# Antibody changes against ribonuclease P protein component 2

This site on ribonuclease P protein component 2 from Methanosarcinales posed a problem of mixed chemistry. An antibody had to cover nonpolar side chains on a helix and a strand while accommodating the charged residues and polar loops around them.

Target sequence: MKILPPTLREKKRYLTVEIMKDGRINRDRFLRALQDSIKDLFGDVGLSETGLRLLHFDGTRAVVRCTPKMVWAVRAGIATITQIDGVKVSVRVIGIGGTVRSVMEKYVETGSENMSLQLLK

Starting antibody Fv: VH: QVQLVQSGAEVKKPGASVKVSCKASGYDTEYKNFNWVRQAPRQGLEWMGMIFLEVPYTRYAQKFKDRVTMTRDTSTSTVYMELSSLRSEDTAVYYCARPRPGSSSPSDLDYWGQGTLVTVSS VL: DIVMTQTPLSLSVTPGQPASISCRSSESRHPRRLRSYLYWYLHKPGQPPQLLIYLASKRASGVPDRFSGSGSGTDFTLKISRVEAEDVGVYYCMQGLRAPYTFGGGTKVEIK

Co-folded model of the target and the binder:
Amino acid sequence: MKILPPTLREKKRYLTVEIMKDGRINRDRFLRALQDSIKDLFGDVGLSETGLRLLHFDGTRAVVRCTPKMVWAVRAGIATITQIDGVKVSVRVIGIGGTVRSVMEKYVETGSENMSLQLLK
Amino acid sequence: QVQLVQSGAEVKKPGASVKVSCKASGYDTEYKNFNWVRQAPRQGLEWMGMIFLEVPYTRYAQKFKDRVTMTRDTSTSTVYMELSSLRSEDTAVYYCARPRPGSSSPSDLDYWGQGTLVTVSS
Amino acid sequence: DIVMTQTPLSLSVTPGQPASISCRSSESRHPRRLRSYLYWYLHKPGQPPQLLIYLASKRASGVPDRFSGSGSGTDFTLKISRVEAEDVGVYYCMQGLRAPYTFGGGTKVEIK
Repeated sequence: MKILPPTLREKKRYLTVEIMKDGRINRDRFLRALQDSIKDLFGDVGLSETGLRLLHFDGTRAVVRCTPKMVWAVRAGIATITQIDGVKVSVRVIGIGGTVRSVMEKYVETGSENMSLQLLK
Repeated sequence: QVQLVQSGAEVKKPGASVKVSCKASGYDTEYKNFNWVRQAPRQGLEWMGMIFLEVPYTRYAQKFKDRVTMTRDTSTSTVYMELSSLRSEDTAVYYCARPRPGSSSPSDLDYWGQGTLVTVSS
Repeated sequence: DIVMTQTPLSLSVTPGQPASISCRSSESRHPRRLRSYLYWYLHKPGQPPQLLIYLASKRASGVPDRFSGSGSGTDFTLKISRVEAEDVGVYYCMQGLRAPYTFGGGTKVEIK
């Protein structure tokens, strides 16, 4: 029999990222680029400790989940991405929240204006 | 190439409900949000709302909030729009639409279904 | 809600002549961002709407180069350099900056 792991009882953090690009990128390419970036910075153990999961990707916005203590590492990984499969990109965090609904409502369905006014200051 | 195939035309009486389906086919799995847009006779295009397949998230235009329900079946890449308490003003062609791969926004309505005529008559 | 206002309401054009359609937005908070979410559609009877222009000025795949979009801030223009019979229909601008996404009232283009 198993006791619930602490991570199942812990809050998660959801980061919404904006992807500015001159070409097409797909979900799997974006996920690999982010994983590789975090691994390059913090190793395989560091990547594993983030609990990183891609929950939403529409080509312009993505929502990723991580543990609260590793938000800083995921932000660093995002900041160092400059291209994905030869496509030049600029990737930035535009919102952080405690639930999927909150981040989808605030940062995915609307333009990035709400993000820059509320979270990046 | 992505194809959006909608259910067939429907005739309804005032006060009834209608449920229109929209199924995506092809190998484009990158964008999983669908928008519903309608056009009443001799009127312009009107956005009703959107639904995402991969997350439990919907957004409705305020005008329809109390009468529209959008649902999804992720296993078949199908979305549904149900409009209740139908009125004659709801007579329209209803379209589903979605972004193309590599789109800059969920609002980039590049792929459209063929449309579903819903006629509400007494 | 962002209101999109199109002018003119209709155009009757001799084949081979140019046409120009204006779209203005009520967006006042972040008008510079609107351009990234400004679209033009052609809606022909019996067909679904067809995307012509996205990002205010970029042509969608398969759209002839006689169609061009321009504008910034809250004012946008669709131009057809030489109208052909296949261009008949109703043209709509749309904003996707903020939900609810809204269309202009449409401009009907006909051939004389």

All structures and binding outcomes here were computed predictions, not measurements. H: and L: mark heavy- and light-chain residues, target residues have no prefix, and numbering is sequential along each chain. Each mutant was built on and compared with the current lead, initially the starting Fv.

## H:V55T/H:S105E

H:V55T/H:S105E was predicted to be damaging. H:V55 in CDR-H2 had rested against L55, V100 and M104, while H:S105 in CDR-H3 only grazed T60. The mutant could not be placed reliably, but a hydroxyl may have suited that nonpolar patch poorly.

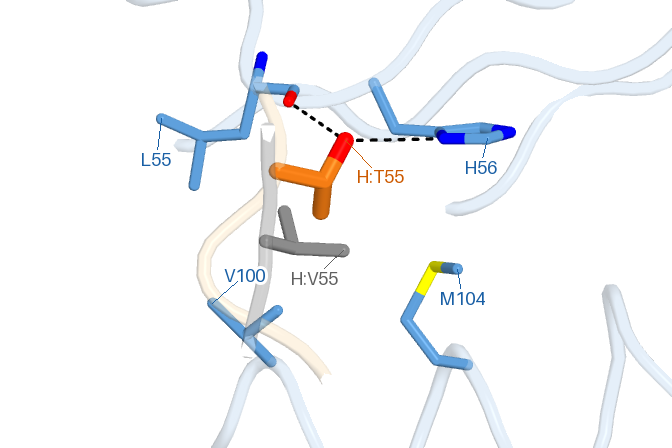
H:V55T beside L55, V100 and M104, with the old side chain gray, the new one orange and target residues blue. Here and below, any dashes link polar atoms that lie close in one sampled model; the description keeps to bonds found in a majority of the models.

## H:F52S/L:R29N

The prediction for H:F52S/L:R29N was damaging, with no dependable binding geometry. H:F52 had covered H56 and M104, whereas L:R29 had no consistent partner. Losing the aromatic surface was the likelier cause.

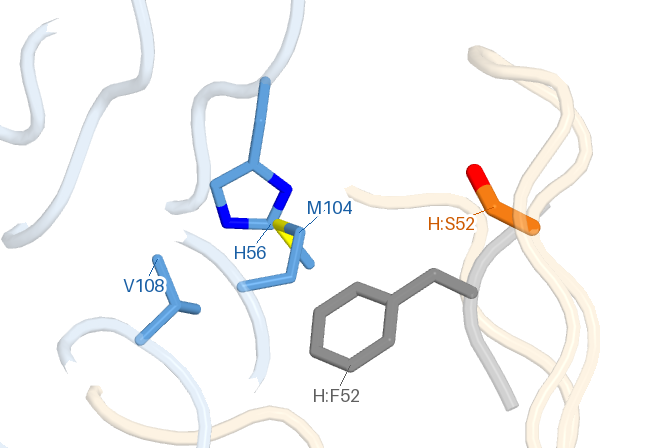
H:F52S near H56, M104 and V108.

## H:P56Y/H:Y57F

Combining H:P56Y and H:Y57F was predicted to be damaging. H:P56 had made no stable contact, but H:Y57 had lain along helix residues R101, M104, E105 and E109, hydrogen-bonding to E109. The new arrangement was uncertain; losing either the hydroxyl or proline's rigidity could have mattered.

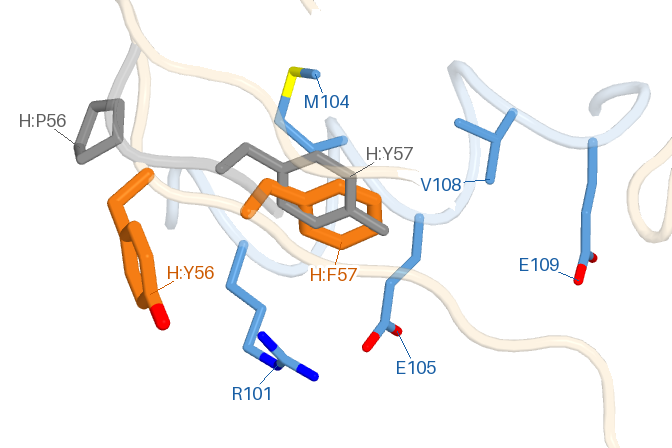
H:P56Y/H:Y57F with R101, M104, E105 and E109.

## H:S104R

H:S104R was predicted to be tolerated, leaving the current lead in place. The serine's backbone had hydrogen-bonded to T60. Arginine only brushed T60 and R61, apparently gaining little from its reach.

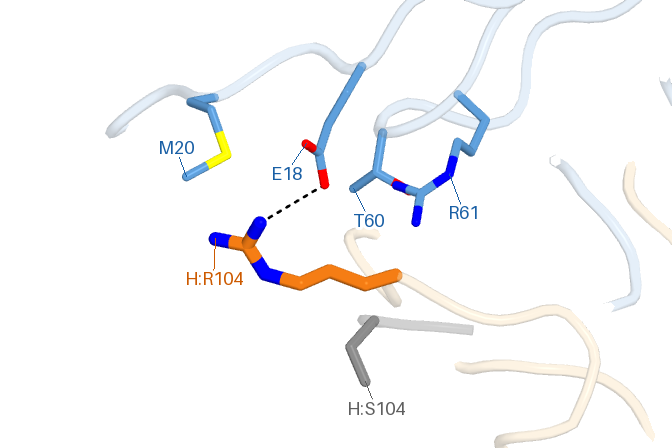
H:S104R near E18, T60 and R61, with the old binder laid onto the new pose.

## H:Y31H/H:R59N/L:R33Q

H:Y31H/H:R59N/L:R33Q came out as damaging in the prediction. H:Y31 had contacted D58, H:R59 had formed a salt bridge with E109, and L:R33 had leaned on E113. No trustworthy pose emerged, though removing arginines from beside glutamates plausibly worsened the charge match.

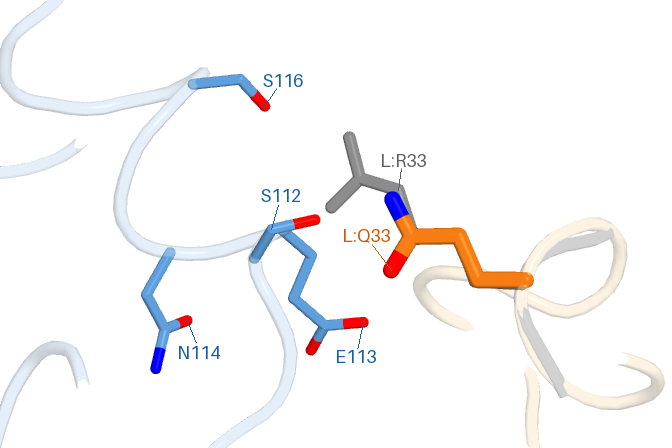
L:R33Q near S112, E113 and N114, with the mutant laid onto the earlier pose.

## H:E54F/H:Y57W/L:A99N

Modelling rated H:E54F/H:Y57W/L:A99N damaging and left its placement unresolved. Phenylalanine could not retain the salt bridge from H:E54 to R27, and tryptophan lacked the hydroxyl that H:Y57 had offered E109. L:A99 had scarcely reached E109, so the heavy-chain changes seemed likelier causes.

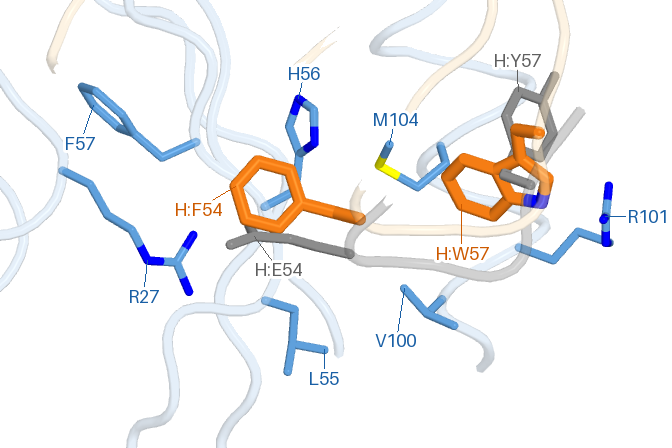
H:E54F/H:Y57W with R27, L55, R101 and M104.

## H:F52Y/H:P101E

H:F52Y/H:P101E was predicted to be damaging. It added a hydroxyl to the ring against H56 and M104, and replaced the CDR-H3 proline touching R24 with an acid. Glutamate might have complemented R24, but without a credible pose neither change could be judged separately.

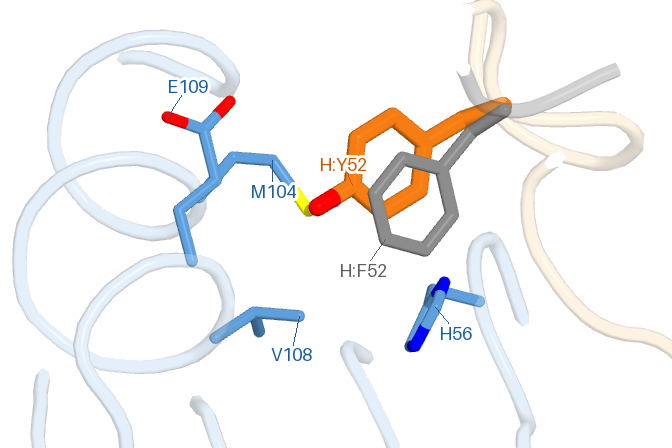
H:F52Y beside H56, M104 and V108.

## H:G102L

On its own, H:G102L was predicted to be damaging. This CDR-H3 glycine had lightly touched K21 and R24, and leucine gave no settled arrangement. The loop may have needed glycine's small size or backbone freedom.

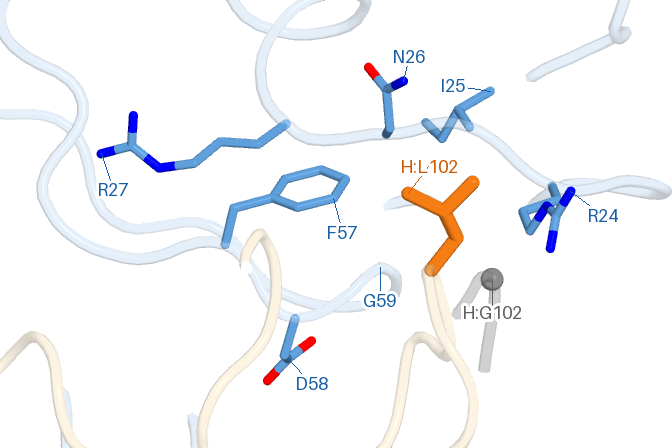
H:G102L near R24, F57 and D58, with the mutant laid onto the earlier pose.

## H:Y31S

H:Y31S was predicted to be advantageous and became the current lead. The CDR-H1 tyrosine had pressed against D58, whereas serine only skimmed F57 and D58. Contacts from H:E30 to N26 and L:R33 to E113 also disappeared, so the contacts did not explain the gain.

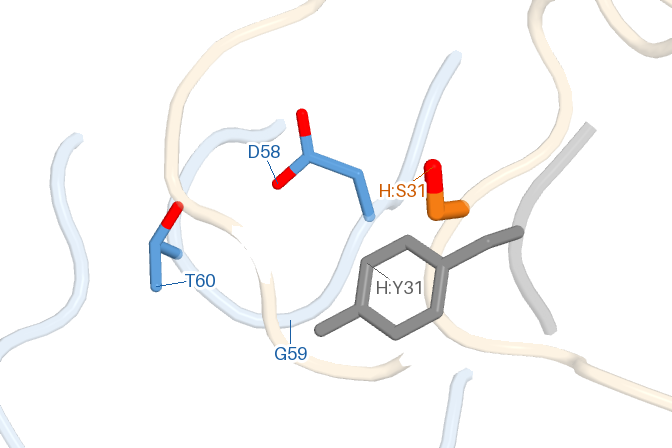
H:Y31S beside D58, G59 and T60.

## L:Y37R/L:G96N

L:Y37R/L:G96N was predicted to be strongly damaging. L:Y37 had sat at the edge of the T110–S112 loop, and L:G96 had no regular target contact. The mutant's position was unclear; added charge or crowding may have disturbed the light-chain loops.

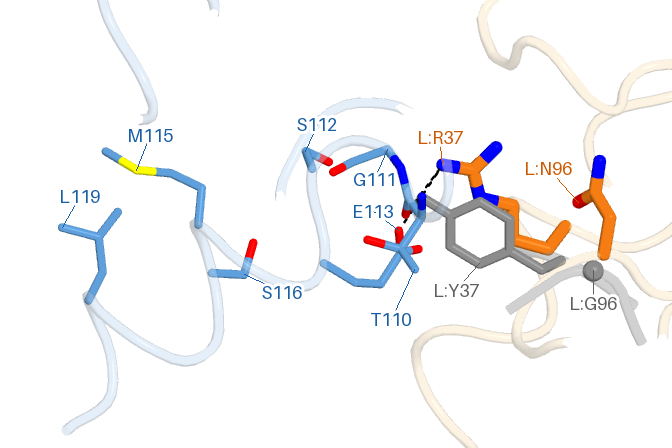
L:Y37R/L:G96N near T110, G111 and S112.

## H:V55A/H:S104R/L:Y37N

H:V55A/H:S104R/L:Y37N was predicted to be strongly advantageous, and all three changes were carried forward. H:V55 had contacted L55 and M104. Alanine kept M104 and formed a backbone-to-backbone hydrogen bond with L55, suggesting that a smaller side chain let CDR-H2 approach the strand.

H:R104 retained serine's contact with T60, reached N114 and hydrogen-bonded to S112, despite lying near the positive R61. L:N37 turned tyrosine's marginal contact into packing against G111 and a hydrogen bond to the S112 backbone. Salt bridges appeared from H:R59 to E105 and L:R32 to E113, while H:T58 lost its backbone bond to R101. No change could take sole credit, and H:S104R alone had been neutral.

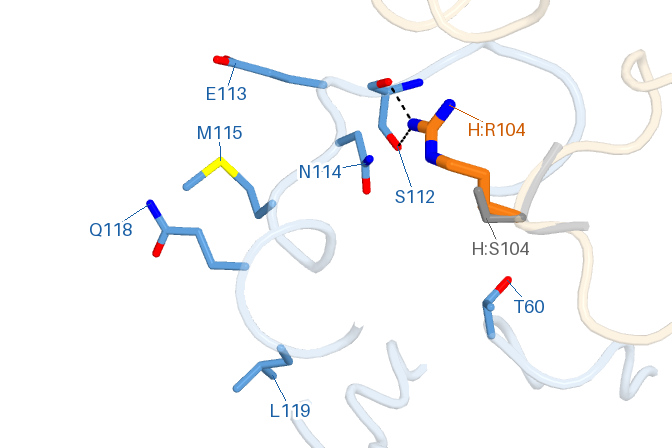
H:S104R with T60, S112 and N114.

## H:A55V/L:S36R/L:N37Y

The computed effect of H:A55V/L:S36R/L:N37Y was damaging. Valine kept M104 but lost the backbone bond to L55. L:S36 had touched E113 and N114 and bonded to the N114 backbone; arginine lay against M115 instead. L:Y37 preserved asparagine's contacts, which pointed toward the other two changes.

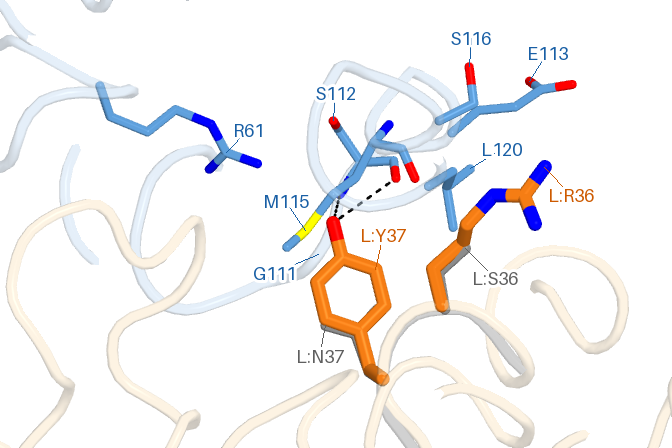
L:S36R/L:N37Y near G111, S112, E113 and M115.

## H:Y57F/L:R32A/L:R33S

H:Y57F/L:R32A/L:R33S was predicted to be severely damaging. Phenylalanine preserved the helix packing but lost the hydrogen bond to E109, and L:A32 gave up the E113 salt bridge. L:S33 exchanged contacts along G111–E113 for packing and a hydrogen bond at N114. Poorer pairing with these glutamates probably contributed.

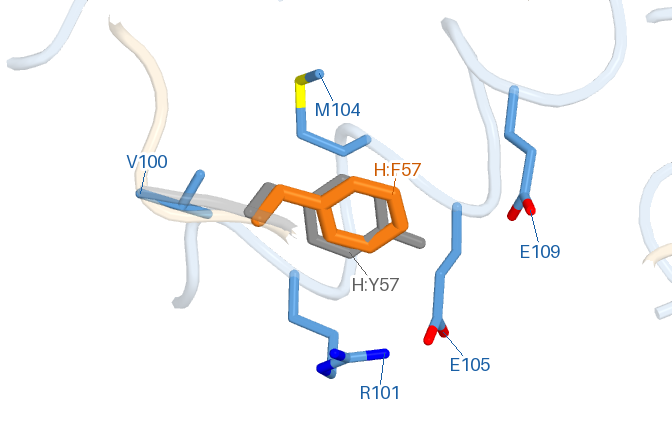
H:Y57F against R101, M104, E105 and E109.

## H:P56E/H:Y57F

Together, H:P56E and H:Y57F were predicted to be damaging. Proline had by now been resting on V100, but glutamate found no lasting partner, and H:F57 no longer engaged E109. The backbone bond from H:A55 to L55 also vanished, suggesting that CDR-H2 had shifted.

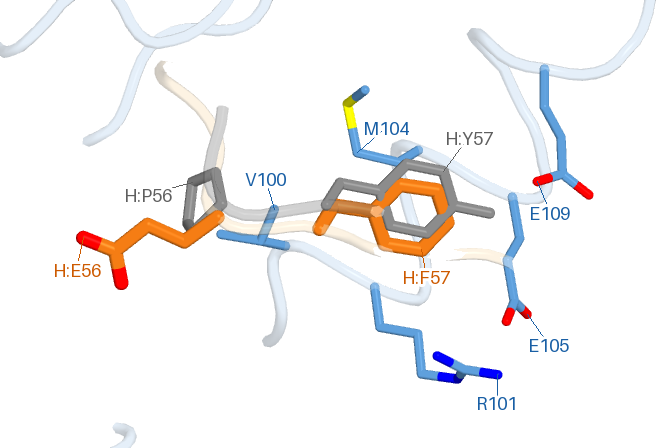
H:P56E/H:Y57F with V100, M104 and E109.

## H:K32G/H:P101F

H:K32G/H:P101F was predicted to be advantageous and took over as the current lead. Where proline had hardly reached R24, H:F101 spread across R24, I25, F57, D58 and G59. H:K32 had lacked a stable partner, and glycine lightly approached H56 and F57. The ring's broad coverage was a plausible explanation, although glycine may also have made room.

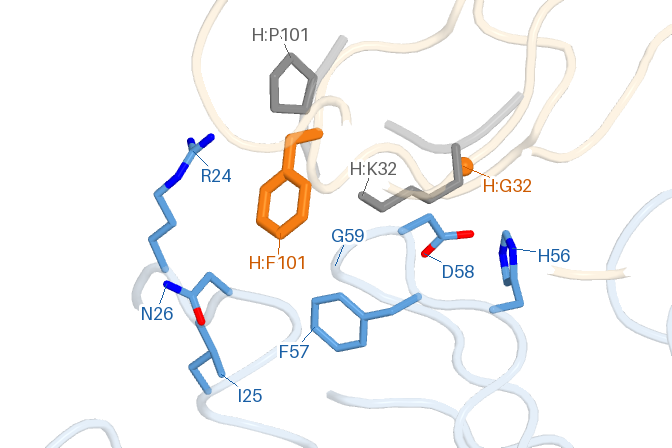
H:K32G/H:P101F near R24, I25, F57 and D58.

## H:S31R/L:S36D

Modelling found H:S31R/L:S36D damaging. H:R31 traded serine's hydrogen bond to the F57 backbone for a salt bridge with target D28, but also pressed against R27. L:D36 kept the N114 backbone bond while placing an acid beside E113. Like-charge repulsion at either position may have outweighed the new bridge.

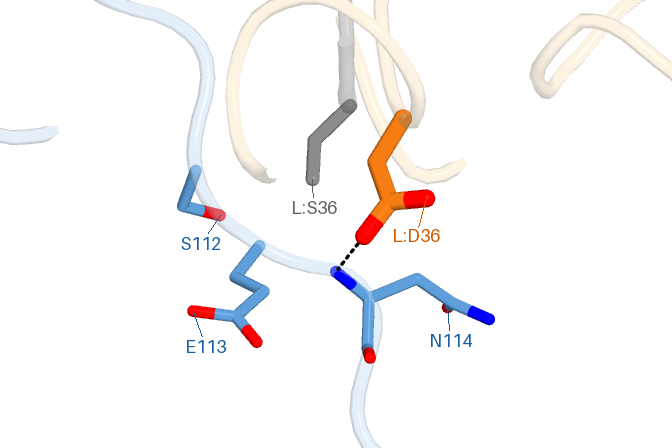
L:S36D beside S112, E113 and N114.

## H:S31Y/H:F101P/L:S36R

H:S31Y/H:F101P/L:S36R was predicted to be tolerated and was not carried forward. Proline surrendered nearly all of phenylalanine's coverage, while H:Y31 replaced the F57 backbone bond with packing against R27, F57 and D58. L:R36 lost serine's bond to N114 but formed a salt bridge with E113, as did L:R33. Gains and losses may have balanced.

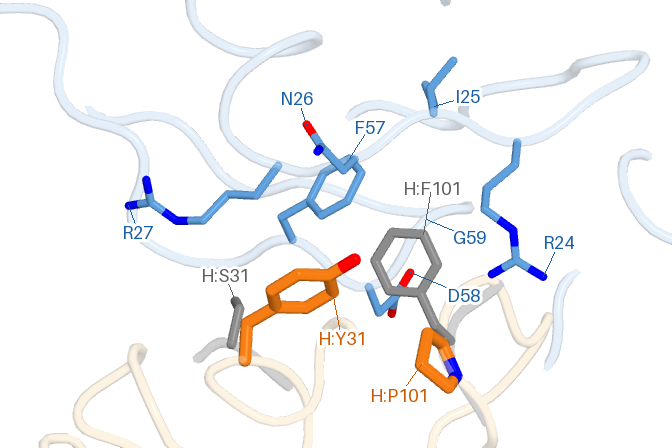
H:S31Y/H:F101P with R24, R27, F57 and D58.

## H:Y31S/H:K32G/H:V55A/H:P101F/H:S104R/L:Y37N

The best design carried these six changes. Together they were predicted to be strongly advantageous over the start, with a confidently modelled interface.

Final sequence: VH: QVQLVQSGAEVKKPGASVKVSCKASGYDTESGNFNWVRQAPRQGLEWMGMIFLEAPYTRYAQKFKDRVTMTRDTSTSTVYMELSSLRSEDTAVYYCARPRFGSRSPSDLDYWGQGTLVTVSS VL: DIVMTQTPLSLSVTPGQPASISCRSSESRHPRRLRSNLYWYLHKPGQPPQLLIYLASKRASGVPDRFSGSGSGTDFTLKISRVEAEDVGVYYCMQGLRAPYTFGGGTKVEIK

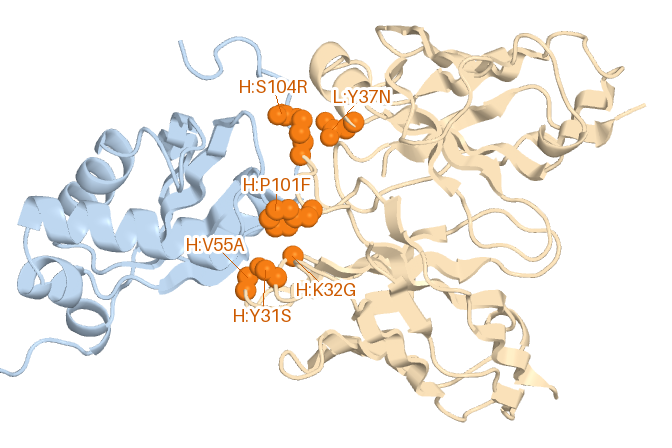
The final complex, with the target pale blue, the binder pale orange and side chains that differ from the start as orange spheres.

In CDR-H2, the predictions favored phenylalanine at H:52 against H56 and M104, a small alanine at H:55 beside the L55 backbone, and proline at H:56 against V100. They also favored tyrosine at H:57, which covered the helix and bonded to E109. Every mutant replacing it fared worse, though none changed it alone. Around this core, H:E54 paired with R27, and H:R59 with E105 and E109.

Elsewhere in the heavy chain, the predictions favored serine at H:31, glycine at H:102, and phenylalanine at H:101 alongside H:G32, although H:Y31 with H:P101 and L:R36 did comparably well. The G111–N114 loop was best served by hydrogen-bonding side chains at L:36, L:37 and H:104, with arginines at L:32 and L:33 near E113.

Mostly on the evidence of combined changes, the predictions argued against adding polarity at H:52 or H:55, stripping partners from E109 and E113, and putting like charges beside R27 or E113. Leucine's bulk at H:102 was disfavored even alone.